# Design review of a nanobody against an actinomycete acyl carrier protein

The nanobody covers a mostly helical surface of an acyl carrier protein from Actinomycetes, where acidic side chains lie beside exposed hydrophobic ones and a lysine.

Target sequence: MSENTAVAVDTEELRSLVADALELPVEEVTDEAHFVDDLQVDSLMALEIVVNLEKKYGIKVAESDFKQVSTLLHVRALVDSKLK

Starting binder sequence: EVQLVESGGGVVQPGRSLRLSCAASGFTISDYRMHWVRQAPGKGLEWIGNIKKDGDTNYNPSLKSLVTISRDDSTNTLYLQMNSLRAEDTAIYYCARRIIIRVGGRLVSIFDYWGKGTLVTVSS

Predicted starting complex, target first:
Amino acid sequence: MSENTAVAVDTEELRSLVADALELPVEEVTDEAHFVDDLQVDSLMALEIVVNLEKKYGIKVAESDFKQVSTLLHVRALVDSKLK
Amino acid sequence: EVQLVESGGGVVQPGRSLRLSCAASGFTISDYRMHWVRQAPGKGLEWIGNIKKDGDTNYNPSLKSLVTISRDDSTNTLYLQMNSLRAEDTAIYYCARRIIIRVGGRLVSIFDYWGKGTLVTVSS
């Protein structure tokens, strides 16, 4: 279930993962959509995103890491940083 | 009418295991993503995990090794197995259904039905 490595994070795979965690159509998770302001993500939904990231990429993501993230592109940067 | 009824709570000693049930009526639980959420005294809601329509499960990282969510489609019942219970696991445990709704020009995901909860007290 865990993945040991990925060279580059595919943004469209990430978009699908985030959309599935939020149970929203992928079209709602645009590059610049703000998770809190636009998608109304709360702390319960944030944990679902964290869980999916950890499962997909084999990484550890603290809640404090995710609190610094507001858009899909920020998530990509976070995942990229954890895969170094 | 949609109903969710949790059961199986009670007083248990630390280190013991407990299985909670959530009986659903008025809908088929395998058609929805179903969640377990808890609220400790004086605290906010804490997400435990969910089970997707296809049966795949997700768990709060802090609880991952201690809990298992399962579903029995033939009895329309959701379960939460908790192991190695600790005092901090004392809480009211709820099951909840999530749906997508449209609010203005945007789709959002909400919990539209909650059970009444079942109390678990972990006490020596």
């Amino acid at each position: 279930m865990s993945e040991n490595t990925a060279v580059a994070v595919d943004t469209e795979e990430l978009r699908s993962l985030v959309a599935d965690a939020l149970e929203l159509p992928v079209e709602e998770v645009t590059d610049e959509a703000h998770f809190v302001d636009d998608l109304q993500v709360d702390s319960l939904m944030a944990l679902e995103i964290v869980v999916n990231l950890e499962k997909k990429y084999g990484i550890k993501v603290a809640e404090s890491d995710f609190k610094q993230v507001s858009t899909l592109l920020h998530v990509r940067a976070l995942v990229d940083s954890k895969l170094k | 009418e949609v109903q969710l009824v949790e059961s199986g709570g009670g007083v248990v000693q630390p280190g013991r295991s407990l299985r909670l049930s959530c009986a659903a009526s008025g809908f088929t639980i395998s058609d929805y993503r179903m969640h377990w959420v808890r609220q400790a005294p004086g605290k906010g809601l804490e997400w435990i995990g969910n089970i997707k329509k296809d049966g795949d499960t997700n768990y709060n990282p802090s609880l991952k090794s201690l809990v298992t969510i399962s579903r029995d489609d033939s009895t329309n019942t959701l379960y939460l197995q908790m192991n190695s219970l600790r005092a901090e696991d004392t809480a009211i445990y709820y099951c909840a259904r999530r749906i997508i709704i449209r609010v203005g020009g945007r789709l959002v995901s909400i919990f539209d039905y909650w059970g009444k909860g079942t109390l678990v007290t972990v006490s020596s």

All structures are predicted, and every binding outcome is computed from them rather than measured. Numbering is sequential along each chain, not by an antibody scheme, and residues belong to the binder unless marked as the target's. Each candidate is compared with its parent, the best design so far.

1. Under V108I, predicted interaction with the target is essentially unaffected. This CDR3 valine rests against target Q40, and the longer isoleucine also reaches target L39, while R106 loses its hydrogen bond to the backbone of target D38. The parent stays.

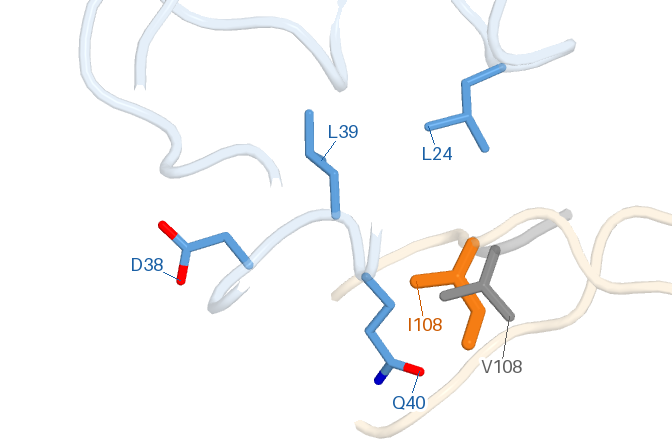
V108I beside target L24, D38, L39 and Q40, with the old side chain gray, the new one orange and target residues blue. These views use one predicted model apiece and draw its polar contacts as dashes; the discussion ignores those that don't recur across predictions.

2. With L107K and S109W introduced in CDR3, predicted affinity holds steady. K107 trades contact with target P25 for target L24 and forms a salt bridge with target E28. W109 keeps the hydrogen bond to the backbone of target L22 and adds packing against target L22, L24, Q40 and M45. Hydrogen bonds lost by R98 and R106 may offset these gains, and neither change is kept.

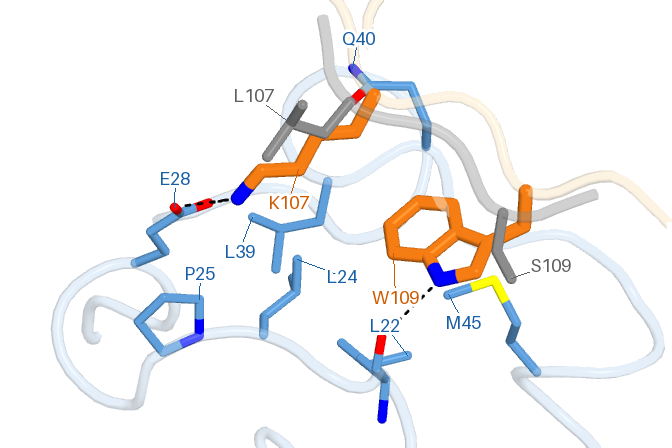
L107K and S109W near target L22, L24, E28 and M45, with the old binder laid onto the new pose.

3. R33Y and R98S together produce far looser predicted binding than the parent. R33 in CDR1 forms salt bridges with target D20 and E23, as R98 in CDR3 does with target E23 and E48. The candidate cannot be placed reliably on the target, so its contacts are unknown. Removing two positive charges from this acidic patch is a likely cause, and both arginines stay.

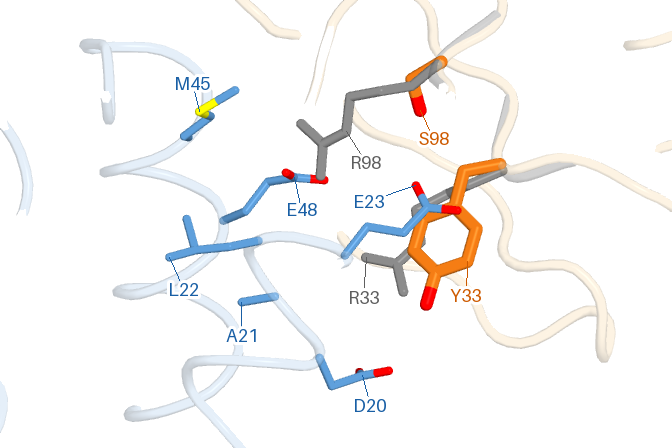
R33Y and R98S near target D20, E23 and E48, with the candidate laid onto the parent's pose.

4. The I100R candidate is expected to bind more tightly than the parent. In CDR3, isoleucine lies against target E23, whereas arginine hydrogen-bonds to the backbone of target L39 and contacts target M45. Its longer reach and hydrogen-donating tip probably outweigh the bond R106 loses to target D38. I100R is carried forward.

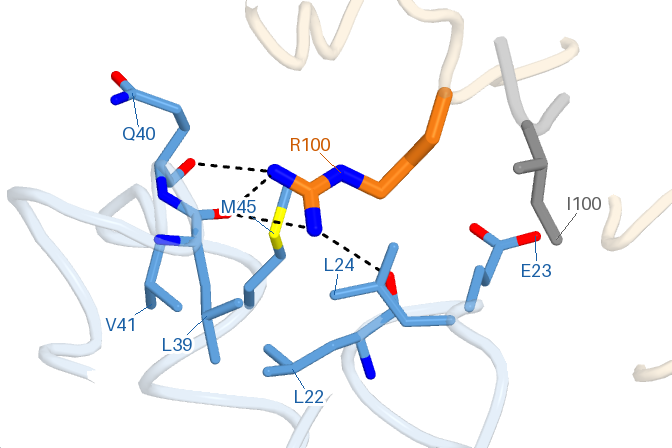
I100R among target E23, L24, L39 and M45.

5. For S109R with D112W, both in CDR3, the modelled interface binds better. Position 109 only grazes the target before and after. D112 has no lasting contact, but tryptophan hydrogen-bonds to target D42 and covers target L44, which F111 releases. V108 and I110 also gain backbone hydrogen bonds to target Q40. The contacts point to W112, though this pair cannot separate the two effects. Both changes are kept.

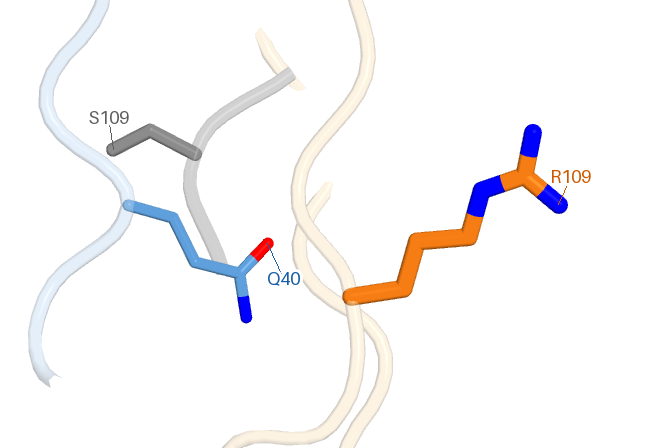
S109R beside target Q40, with the old binder laid onto the new pose.

6. In the Y59R candidate, predicted binding is about as strong as in the parent. Either side chain at this CDR2 position merely brushes target V51. Contacts gained by W47 and N58 come with losses at R33, R98 and R100, and the parent stays.

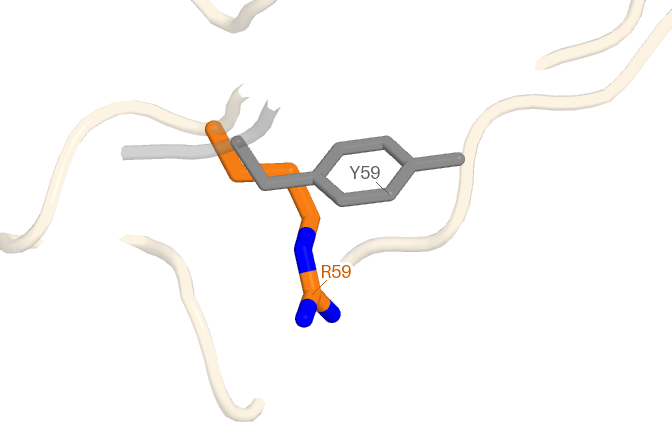
Y59R, with no target residue close enough to be drawn.

7. Under I110E, interaction with the target is predicted to be disfavoured. This CDR3 isoleucine sits against target Q40 and bonds to it through its backbone. Glutamate loses both contacts and brings a negative charge near target D42, while V108 and W112 each lose a hydrogen bond. Charge repulsion and lost hydrophobic packing plausibly both contribute. I110 stays.

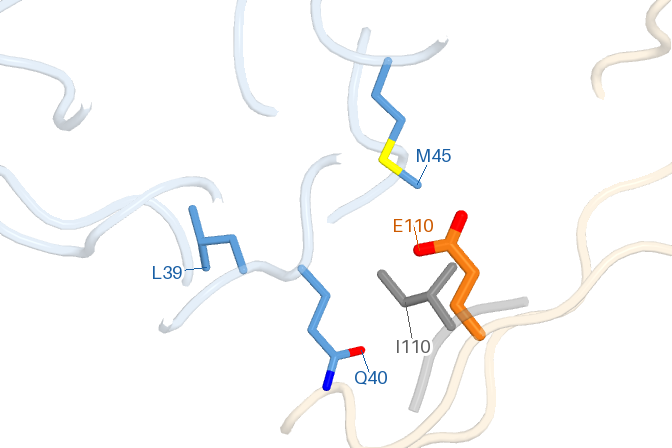
I110E near target L39, Q40 and M45.

8. With N58D and R102F introduced, predicted affinity rises. In CDR2, D58 turns a hydrogen bond with target K55 into a salt bridge, hydrogen-bonds to target N52 and touches target V51. In CDR3, F102 gives up a salt bridge with target E28 to lie against target P25 and E28. Framework V37 and W47 gain contact with target L44, while K52 loses its salt bridge to target D20. Either change could be responsible, and both enter the parent.

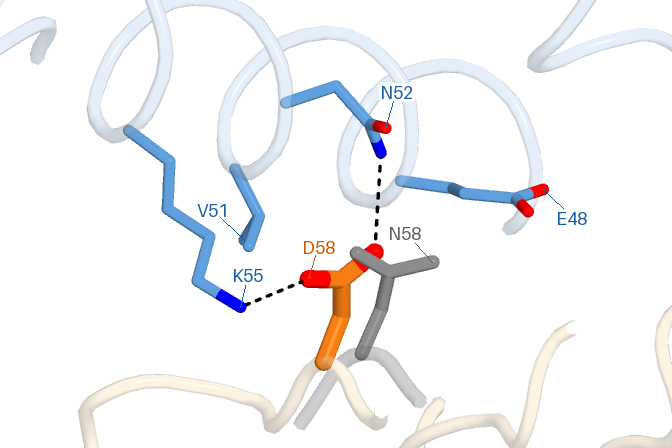
N58D beside target E48, V51, N52 and K55.

9. I110T, compared with the parent, produces looser predicted binding. Threonine keeps the backbone bond to target Q40 and adds a further hydrogen bond and packing there, but loses isoleucine's contact with target L24. R100 rearranges, and R33 loses its salt bridge to target E48. As with glutamate, a polar group seems a poor substitute for hydrophobic bulk here, and the change is dropped.

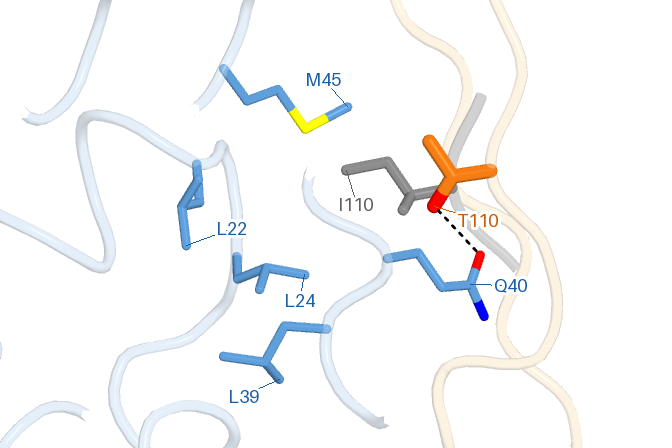
I110T among target L22, L24, Q40 and M45.

10. The candidate with D58N and R109L is expected to bind less tightly than the parent. N58 retains only a hydrogen bond to target K55, losing the salt bridge and the contacts with target V51 and N52. Position 109 hardly meets target Q40 with either side chain, so the lost charge at 58 is the likelier cause. Neither change is kept.

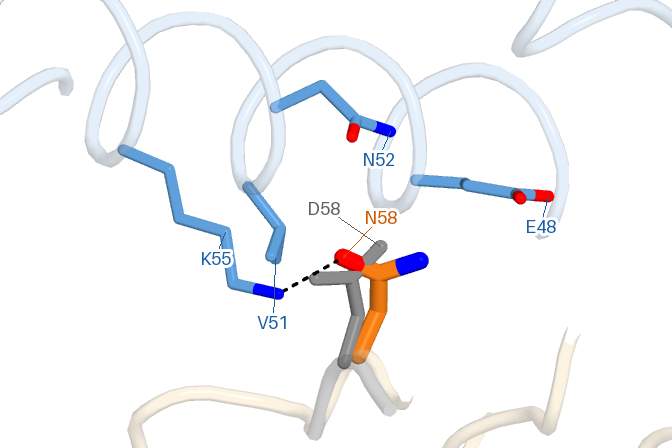
D58N beside target E48, V51, N52 and K55.

11. For D58N with W112D, the modelled interface binds far worse. The salt bridge from position 58 to target K55 again disappears. Aspartate at 112 also loses tryptophan's hydrogen bond to target D42 and its packing against target L44 and M45, and the binder shifts position. The larger predicted loss than in candidate 10 suggests that W112 helps seat the binder on this hydrophobic patch. The parent stays.

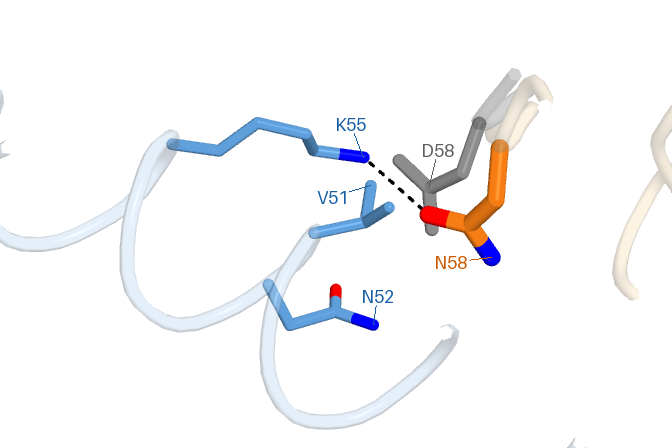
D58N near target V51, N52 and K55.

12. In the R33W candidate, predicted binding is far weaker than in the parent. Tryptophan lies against target D20, A21 and E23 and keeps the backbone bond to the last, but cannot replace arginine's salt bridges with target D20 and E48. This single change suggests that filling the space is not enough without positive charge. R33 stays.

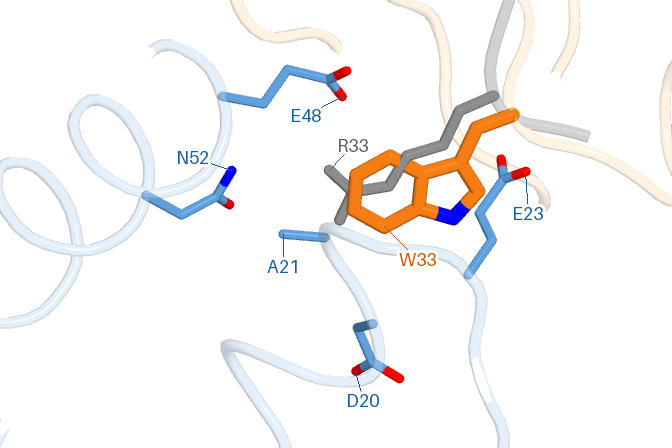
R33W among target D20, A21, E23 and E48.

13. Under F102Y, predicted interaction with the target is disfavoured. Tyrosine adds a hydrogen bond to target E28 but leaves target P25, and L107 loses contact with target L24. The new bond may not repay the cost of taking the hydroxyl out of water, but the contacts do not settle the cause. F102 stays.

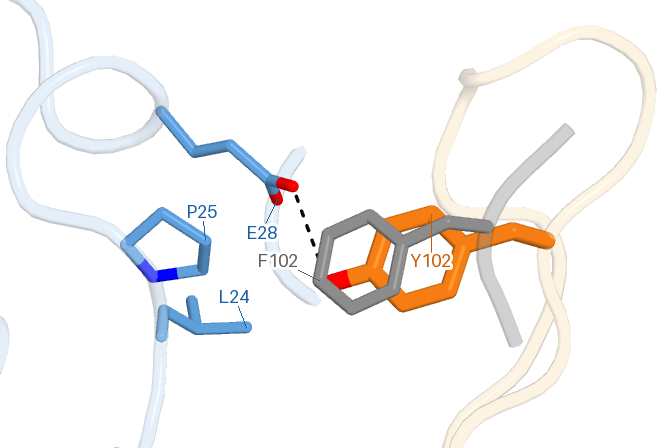
F102Y beside target L24, P25 and E28.

14. With R98I introduced, predicted affinity falls. Arginine forms salt bridges with target E23 and E48, hydrogen-bonds to the backbone of target A21 and L22, and lies along target L22 and M45. Isoleucine keeps only the methionine contact, which implies that the charged, hydrogen-donating tip matters. The change is dropped.

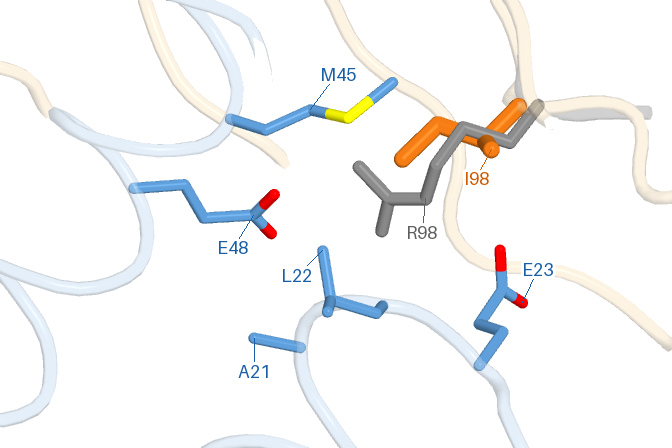
R98I among target A21, L22, E23, M45 and E48.

15. R33W with F102R produces far looser predicted binding than the parent. W33 again lacks the salt bridges to target D20 and E48, and now also loses the backbone bond to target E23. R102 regains its salt bridge with target E28, but charge there apparently cannot stand in for charge at 33. Neither change is kept.

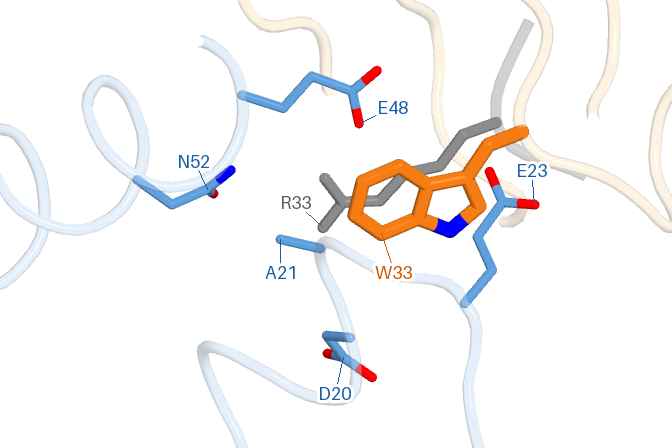
R33W near target D20, E23, E48 and N52.

16. The candidate with Y32R and F102P is expected to bind about as well as the parent. Y32 in CDR1 only skims target E23, and neither new residue holds a steady contact. The packing of F102 against target P25 and E28 disappears, though V108 picks up the latter. The ring therefore looks dispensable, at least in this pairing, and losing target P25 is unlikely to explain candidate 13 alone. The parent stays.

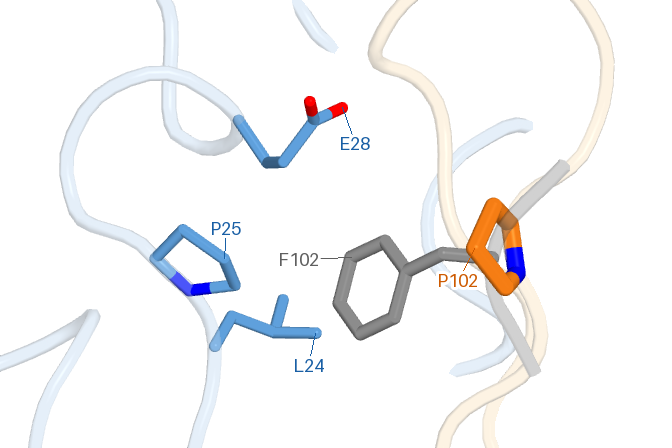
F102P beside target L24, P25 and E28.

17. For R109L alone, the modelled interface binds much as before. Both side chains make only glancing contact with target Q40, and the parent stays. This result supports D58N as the source of the predicted loss in candidate 10, and suggests that D112W supplies the gain in candidate 5.

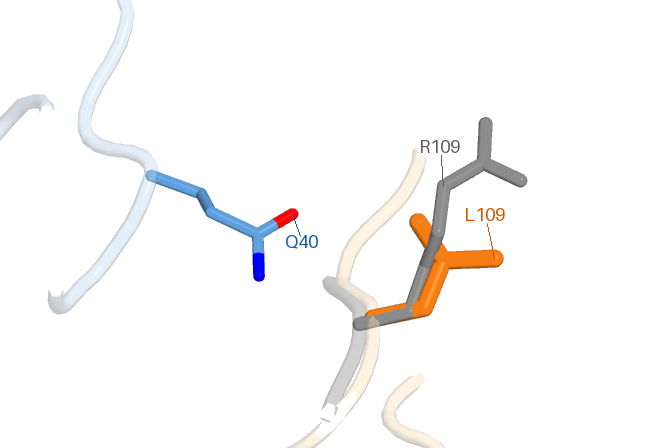
R109L beside target Q40.

The best design is candidate 8, which carries N58D, I100R, R102F, S109R and D112W. It is predicted to bind far better than the starting design, with moderate confidence in the modelled interface.

Final binder sequence: EVQLVESGGGVVQPGRSLRLSCAASGFTISDYRMHWVRQAPGKGLEWIGNIKKDGDTDYNPSLKSLVTISRDDSTNTLYLQMNSLRAEDTAIYYCARRIRIFVGGRLVRIFWYWGKGTLVTVSS

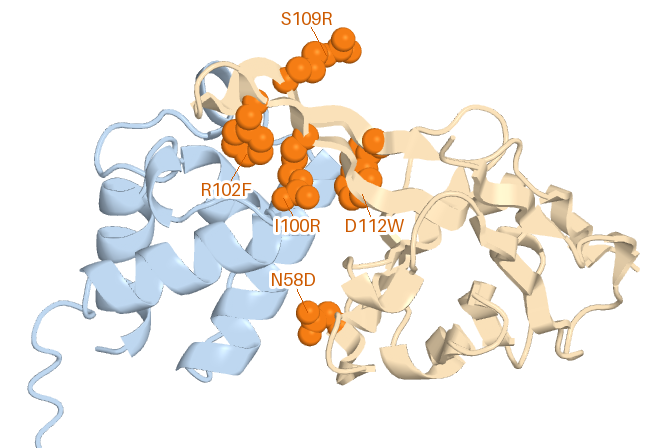
The whole final complex, with the target pale blue, the binder pale orange and side chains that differ from the start as orange spheres.

The predictions favour a binder that meets the acidic patch of target D20, E23 and E48 with arginines at 33 and 98, and the nearby target backbone with another at 100. They favour the opposite charge at 58, where aspartate pairs with target K55. Hydrophobic surface is best met by isoleucine at 110, against target L24, and tryptophan at 112, which covers target L44 and M45 while bonding to target D42. Framework V37, L45 and W47 also surround target L44, though no candidate changes them.

Positions 32, 59 and 107 to 109 appear tolerant of the changes tried, and extra contacts there bring no clear predicted gain. The predictions argue against replacing R33 or R98 with uncharged residues, neutralising D58, placing polar or acidic side chains at 110, returning 112 to aspartate, or putting tyrosine at 102.